# Changing a minibinder against a cupin barrel protein

The binder covers a patch of strands and loops on a Cupin 2 conserved barrel domain-containing protein from Actinomycetota. This surface offers positively charged side chains, nonpolar residues and exposed backbone. Every structure and effect on binding described here comes from computation rather than experiment.

Target sequence: MSVNHIVAKEVELVHEESNDLSFRQLVSTKNHGLDLSLTWVEIDGKHRRLMTNKSTRVYYILEGIFTFHVVSEAEICASAGDVVVIGRSKAYDFFGKGKYLVINGPAFQEGDDIYLP

Starting binder, 94 residues: GALEELKSFAERVLNGELSVEEVKDFVKSFIKKYYPGVDVDILDNLPEKDDPIEEEDLRLMIMGLVMNFEEDPKLVTADQLIDFLQDFKDLMSQ

Backbone model:
């Protein structure tokens, strides 16, 4: 499918208790393919420390201020309009209250996250 | 059991005790035993990744896999173990 209009409010809102966030998988393997995904997220709190085993992640901040801790890097404070790019296999966590888009290349699939201590 | 096998493997990886062939043999055996239906023959011809892993990140990866498996074995997929093997192989080819 080379052209697709996805209406965000028609995509299921899912609550993830482990990270205290809600998300909509706007572009996913269900309605697109394997080359990328895009997920809308609302969070209030800390996201568990993790790395991806396949994808590069691009965080685009829609609302709020987020503090990212990426291994071997200085702390990143990202606000609305900012982008944080985290390559695969880089350990990070973040916290904040707000909303962001997360883009994965390749697309998010179950098992792409490895949670860390 | 599976957890004890994975913990022992991880310890040996972290201590630098295993060759690429030994890591491959473990991953194939572990997947064959605990993830029925996964074709382990593909592990003999894994391609290189575009963005090779750093040693510190590989160490964190195996530690995370053990922690996830201990929390709930379903958190660790065969694909993650295959990716670990691929990254280990790439790191050792330097």
């Amino acid at each position: 499918m080379s052209v697709n209009h996805i209406v965000a409010k028609e995509v299921e809102l899912v609550h993830e208790e482990s990270n205290d966030l809600s998300f909509r998988q706007l572009v996913s393997t269900k309605n697109h393919g394997l080359d990328l995904s895009l997920t809308w997220v609302e969070i209030d709190g800390k996201h568990r420390r993790l790395m991806t085993n396949k994808s590069t992640r691009v965080y685009y901040i829609l609302e709020g201020i987020f503090t990212f801790h990426v291994v071997s890097e200085a702390e990143i404070c990202a606000s609305a309009g900012d982008v944080v790019v985290i390559g695969r296999s880089k350990a990070y966590d973040f916290f904040g209250k707000g909303k962001y888009l997360v883009i994965n290349g390749p697309a998010f699939q179950e098992g792409d996250d490895i949670y860390l201590p | 059991g599976a957890l004890e096998e994975l913990k022992s493997f991880a310890e040996r990886v972290l201590n630098g005790e295993l060759s690429v062939e030994e890591v491959k043999d473990f991953v194939k055996s572990f997947i064959k035993k605990y993830y029925p239906g996964v074709d382990v023959d593909i592990l003999d011809n894994l391609p290189e990744k575009d963005d090779p892993i750093e040693e510190e990140d590989l160490r964190l990866m195996i530690m995370g896999l053990v922690m996830n498996f201990e929390e709930d074995p379903k958190l660790v997929t065969a694909d993650q173990l295959i990716d670990f093997l691929q990254d280990f192989k790439d790191l050792m080819s330097q």

The binder meets the target through a loop and its fourth and fifth helices. Each mutant is made from the baseline, the best design so far, and compared with it.

## I53V

The binder's loop residue I53 rests against target S89. Is predicted binding preserved with the smaller valine?

Result: Yes, essentially preserved. V53 only grazes target R88 and S89, while binder D57 gains packing on target K90. The extra carbon of isoleucine seems to matter little. The baseline stays.

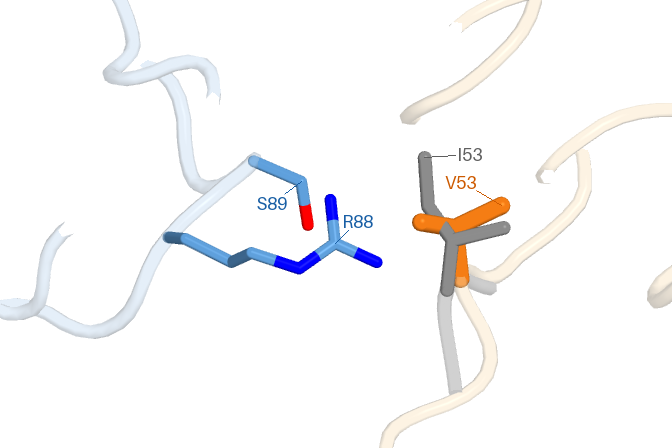
I53V beside target R88 and S89, with the old side chain in gray, the new one in orange and target residues in blue. In every panel, a dashed line is a polar contact in that particular model; the discussion ignores those that don't recur across predictions.

## K49L

Binder K49, in the same loop, packs on target R88, bringing like charges close. What is the net predicted effect of leucine here?

Result: A net loss in binding, so lysine stays. Leucine removes the charge but makes no lasting contact with the target. The contacts alone do not settle why it fares worse.

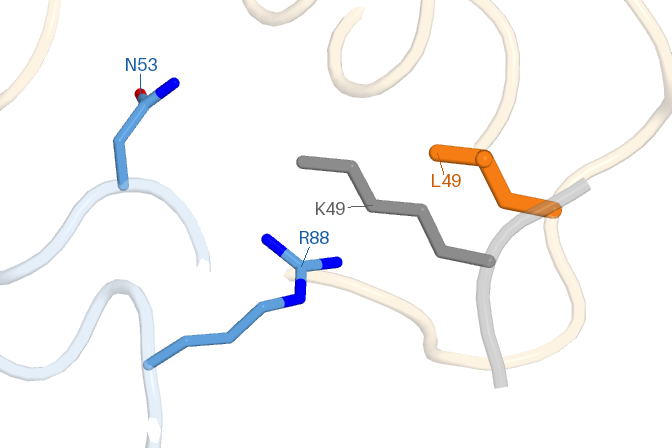
K49L with target N53 and R88.

## D51E

Binder D51, also in the loop, packs on target R88 and forms a salt bridge and a backbone hydrogen bond with it. With glutamate, is the binder predicted to become less sticky?

Result: Yes, far less sticky, and the mutant cannot be placed reliably on the target. The charge is unchanged, so the longer side chain probably fits poorly. The change is dropped.

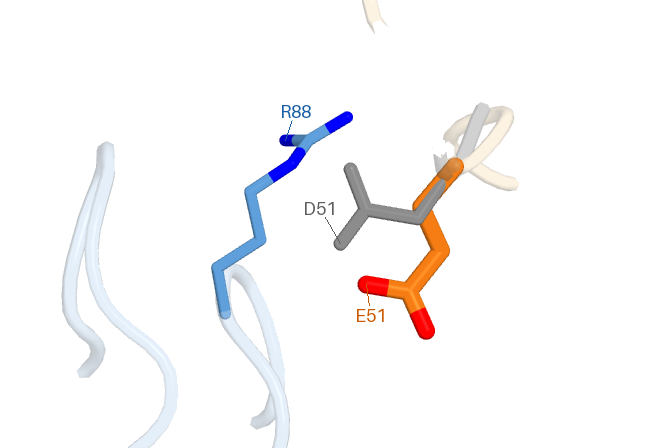
D51E with target R88.

## D51S

Serine is small and neutral, whereas binder D51 pairs its charge with target R88. Is predicted binding preserved?

Result: No, it is reduced. S51 keeps the backbone hydrogen bond but loses the salt bridge and packing. Both aspartate's charge and its length appear useful, and it stays.

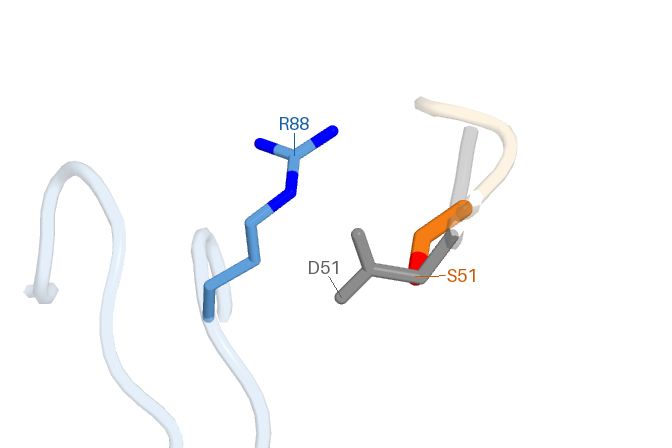
D51S with target R88.

## K49I

Isoleucine now replaces binder K49, which lies against target R88. What is the net predicted effect on binding?

Result: Essentially none, and the baseline stands. Like leucine, I49 has no persistent target contact. Binder D57 gains packing on target K90, and binder N68 loses packing on target Y115. These shifts do not clearly explain why isoleucine is tolerated better than leucine.

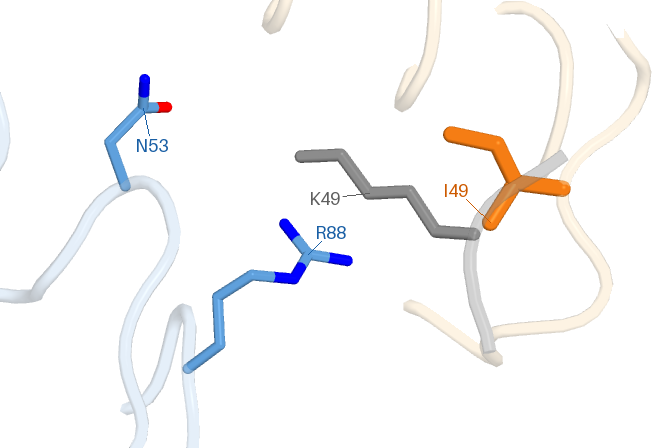
K49I with target N53 and R88.

## Q80E

Binder Q80, in helix 5, packs on target G111 and hydrogen bonds to the backbone of G111 and D113. Is the glutamate mutant expected to be less sticky?

Result: Yes, much less, with no dependable bound arrangement. Glutamate has glutamine's shape but cannot donate hydrogen bonds to backbone carbonyls, and its charge may repel target D113. Glutamine stays.

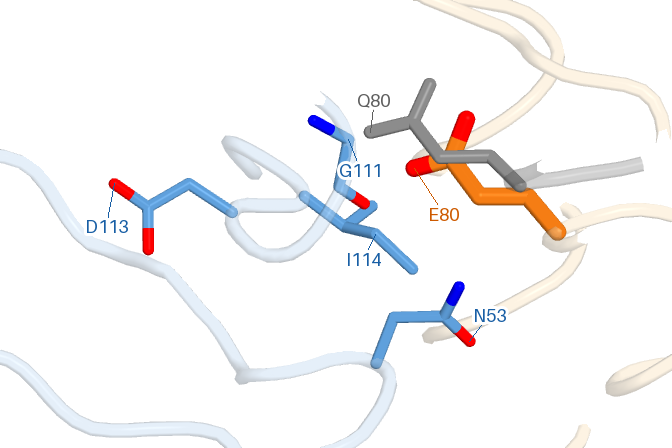
Q80E with target N53, G111, D113 and I114.

## D57Y

Binder D57, in helix 4, forms a salt bridge with target K90. Is predicted binding preserved with tyrosine?

Result: No, it is greatly reduced, and the binder's placement becomes uncertain. The aromatic ring may be too bulky for this site. The change is discarded.

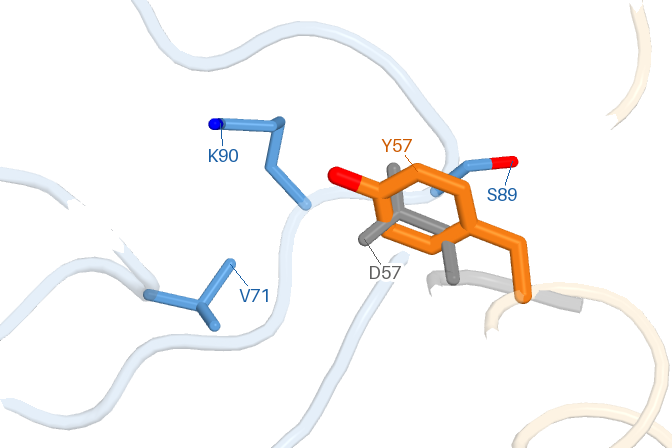
D57Y with target V71, S89 and K90.

## L65K

Binder L65, in helix 4, packs on target I114. What net effect is predicted for lysine?

Result: A net loss in binding, so leucine stays. K65 hydrogen bonds to target N53 instead. Binder L60 and M61 gain packing on target M51 and S89, respectively, but binder M67 loses target Y115 and L116, and binder N68 loses its Y115 packing. The polar contact apparently cannot replace the nonpolar fit.

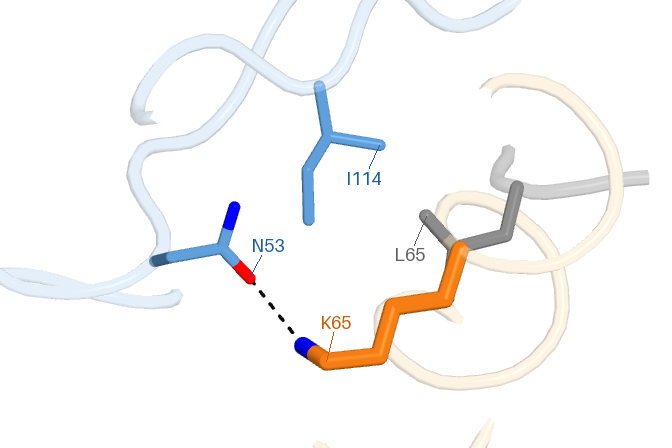
L65K with target N53 and I114.

## D57N

Asparagine keeps the size of binder D57 without the charge that pairs with target K90. Is the binder predicted to become less sticky?

Result: No, it becomes far stickier, and D57N is the new baseline. N57 packs on target S89 and hydrogen bonds to the backbone of target A91. Its amide can donate a hydrogen bond, which aspartate cannot, and this probably outweighs the lost salt bridge.

The wider interface shifts too. Binder L60 and M63 gain packing on target L116 and P117, respectively, and binder E54 approaches the like-charged target E73. Binder E71 loses its salt bridge with target R48, binder N68 its packing on target Y115, and binder Q80 its bond to target D113.

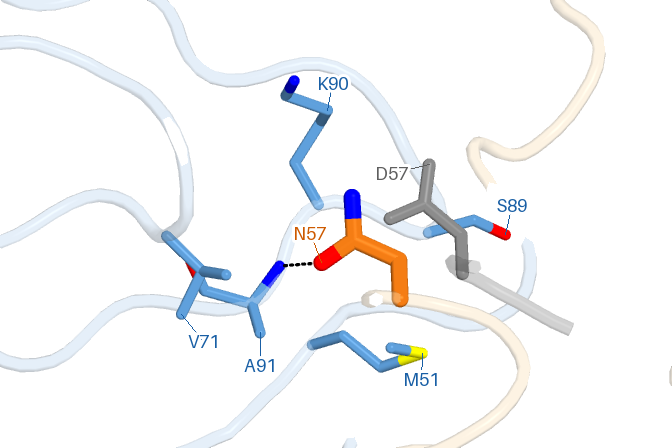
D57N with target M51, V71, S89, K90 and A91.

## Q80H

In the D57N baseline, binder Q80 hydrogen bonds to the backbone of target G111 and packs on target I114. Does histidine preserve predicted binding?

Result: No, it is reduced, and the baseline holds. H80 keeps both contacts and adds packing on target N53 and G111, but binder M61 loses contact with I114. The rigid ring may disturb neighboring packing.

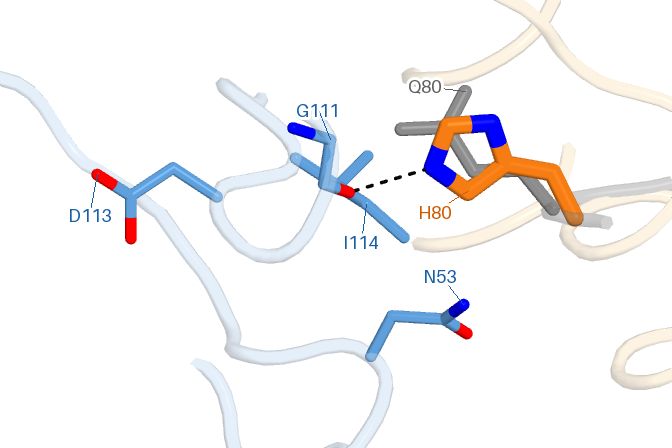
Q80H with target N53, G111, D113 and I114.

## Q80M

Methionine, flexible and nonpolar, replaces binder Q80 beside target G111 and I114. What is the net predicted effect?

Result: A net loss in binding. M80 packs on both residues without the hydrogen bond, and binder M61 again loses I114. Similar length alone seems insufficient, so glutamine stays.

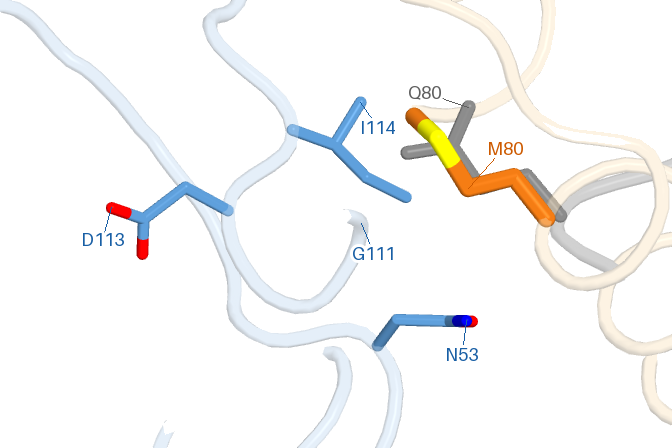
Q80M with target N53, G111, D113 and I114.

## Q80S

Serine is polar but shorter than binder Q80, which reaches target G111 and I114. Is the binder expected to become less sticky?

Result: Yes, less sticky, and the change is dropped. S80 bonds to the G111 backbone but misses I114. Binder N57 loses its bond to target A91, and binder E54 leaves target E73 and its salt bridge with target K90. Binder N68 and E71 regain their lost contacts with target Y115 and R48. The shorter side chain may shift how the whole binder sits.

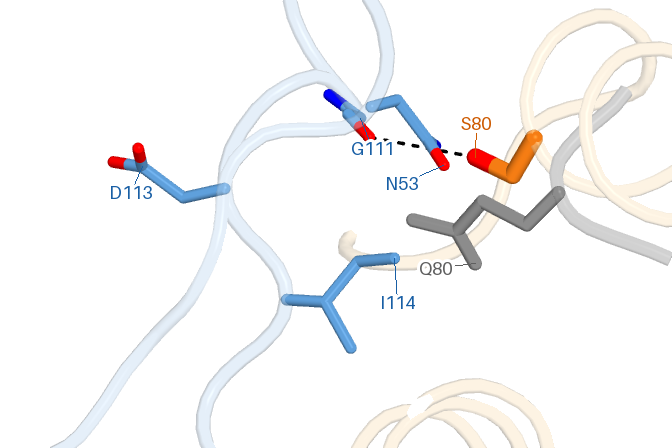
Q80S with target N53, G111, D113 and I114.

## Q80N

Asparagine is an amide one carbon shorter than binder Q80, which contacts target G111 and I114. Is predicted binding preserved?

Result: No, it is greatly reduced, and glutamine stays. As with serine, the G111 bond survives, while the I114 packing and those same contacts of binder E54 and N57 disappear. Reach appears important, although the contacts do not explain why asparagine suffers more than serine.

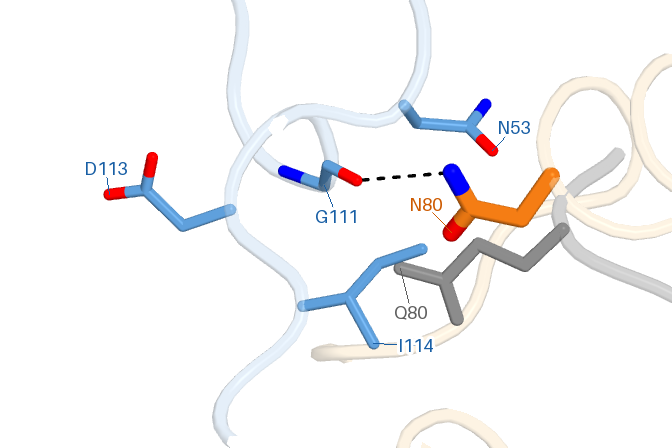
Q80N with target N53, G111, D113 and I114.

## G64V

Binder G64, in helix 4, lightly brushes target Y115, L116 and P117. What net effect is predicted for valine?

Result: A large loss in binding, with no reliable placement on the target. Glycine probably lets the helix approach this segment closely, leaving no room for a branched side chain. It stays.

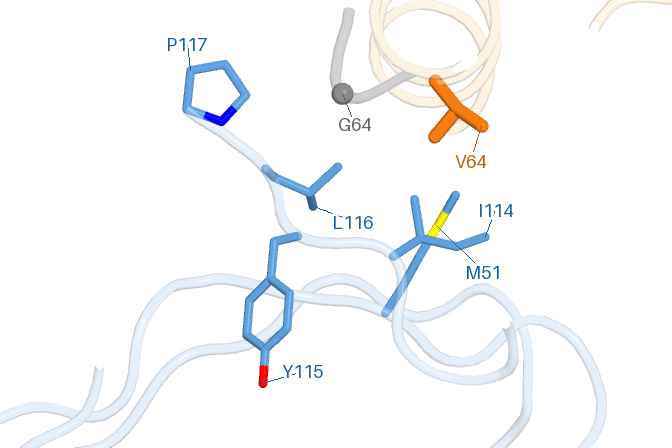
G64V with target M51, I114, Y115, L116 and P117.

## Q80W

Tryptophan puts a large aromatic group where binder Q80 meets target G111 and I114. Is the mutant predicted to be less sticky?

Result: Yes, far less sticky, and its bound position is uncertain. The ring likely crowds a site suited to a slender amide. The baseline is unchanged.

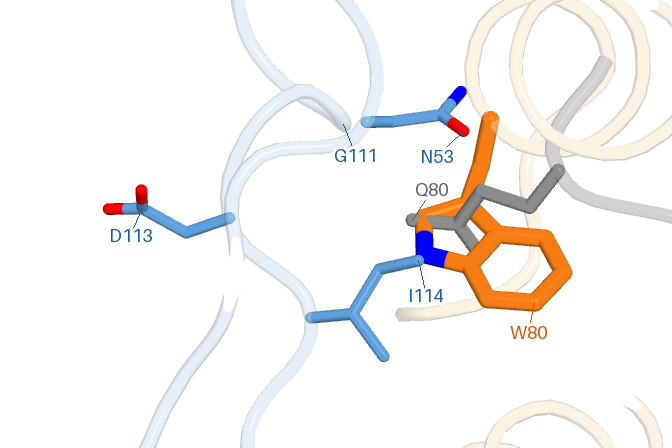
Q80W laid onto the baseline's pose, with target N53, G111, D113 and I114.

## D83G

Binder D83, in helix 5, packs on and hydrogen bonds to target N53 and forms a salt bridge with target K54. Is predicted binding preserved with glycine?

Result: Preserved and improved, making D57N+D83G the baseline. G83 only skims target N53 and R88, but binder D79 gains a backbone hydrogen bond with N53 and packs on K54. Removing the side chain may let the helix settle more favorably against this loop. The gain comes despite weakened or lost packing of binder I53, L60 and M67 on target S89, L116 and Y115, respectively.

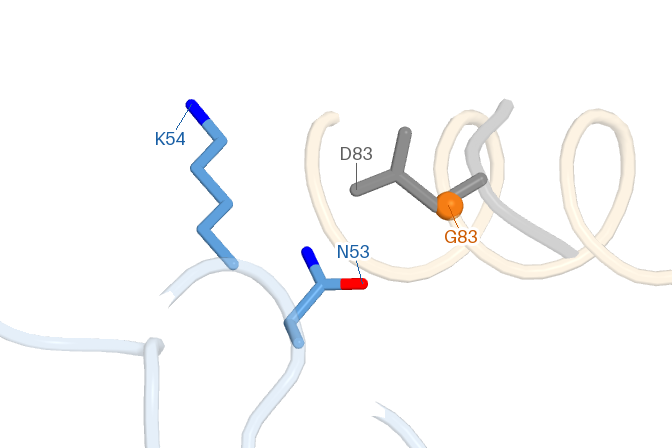
D83G with target N53 and K54.

## I53V on D57N+D83G

Binder I53 now only grazes target S89. What is the net predicted effect of valine in this setting?

Result: Essentially none. V53 makes no sustained target contact, suggesting again that this position is peripheral. The baseline keeps isoleucine.

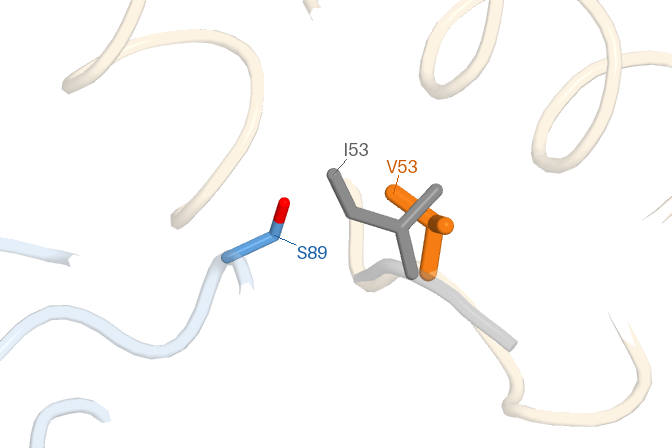
I53V with target S89.

## N68V

Binder N68, in helix 4, hydrogen bonds to the backbone of target Y115. Is valine predicted to make the binder less sticky?

Result: Yes, far less sticky, so asparagine stays. V68 hardly meets Y115, and its side chain cannot hydrogen bond. Binder I53, L60 and Q80 gain packing on target S89, L116 and G111, respectively, and binder E54 moves away from target E73. None of this appears to make up for the lost bond.

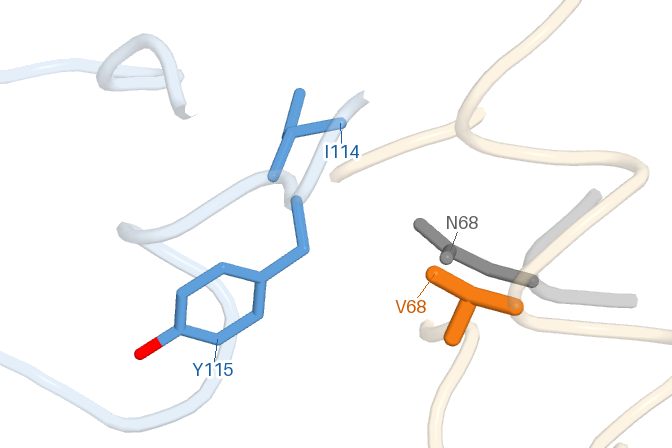
N68V with target I114 and Y115.

## Q80N on D57N+D83G

Binder Q80 still bonds to the backbone of target G111 and packs on target I114. Does asparagine preserve predicted binding here?

Result: No, it is greatly reduced, and this time no convincing bound arrangement emerges. The shorter amide again seems a poor fit, and the baseline stands.

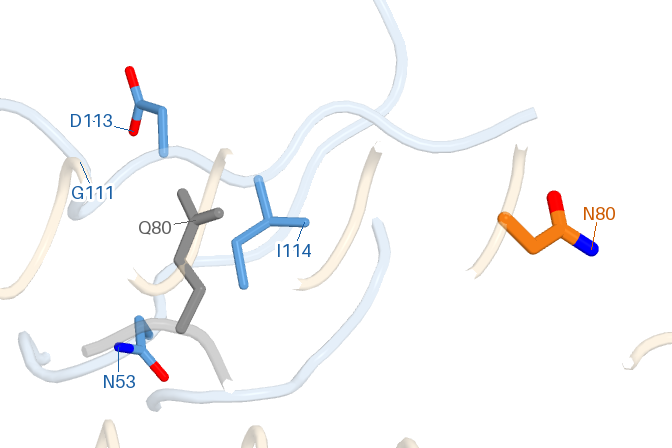
Q80N laid onto the baseline's pose, with target N53, G111, D113 and I114.

## What this target wants from a binder

The best design is D57N+D83G. It is predicted to bind far better than the start, with a confidently modelled interface.

Final sequence: GALEELKSFAERVLNGELSVEEVKDFVKSFIKKYYPGVDVDILDNLPEKDDPIEEENLRLMIMGLVMNFEEDPKLVTADQLIGFLQDFKDLMSQ

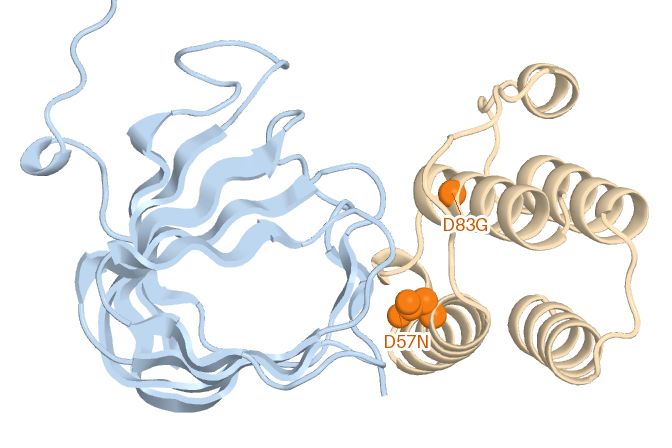
The final complex, with the target in pale blue, the binder in pale orange and the changes D57N and D83G as orange spheres.

The predictions favor neutral amides of the right length facing the target's backbone. Binder N57 bonds to target A91, binder N68 to target Y115, and binder Q80 to target G111. Position 80 is especially selective, since every replacement tried lowers predicted binding.

Nonpolar side chains on helix 4 supply the packing. Binder L65 and M61 meet target I114, with M61 also on target M51, while binder L60, M63 and M67 cover target V71, L116 and P117. Of these, only L65 is changed directly. Glycine is favored over valine at binder position 64 and over aspartate at 83.

Acidic residues complement the target's positive charges: binder E54 pairs with target K90, binder D79 with target K54, and binder D87 with target R88. Binder D51 is preferred to glutamate or serine, although its R88 contacts are not among those of the final model. A salt bridge is not automatically the best option, since both retained changes remove one.

The predictions argue against bulky rings at binder positions 57 and 80, shortening or charging Q80, valine at 64 or 68, lysine at 65 and leucine at 49. Valine at 53 and isoleucine at 49 are tolerated but bring no predicted gain.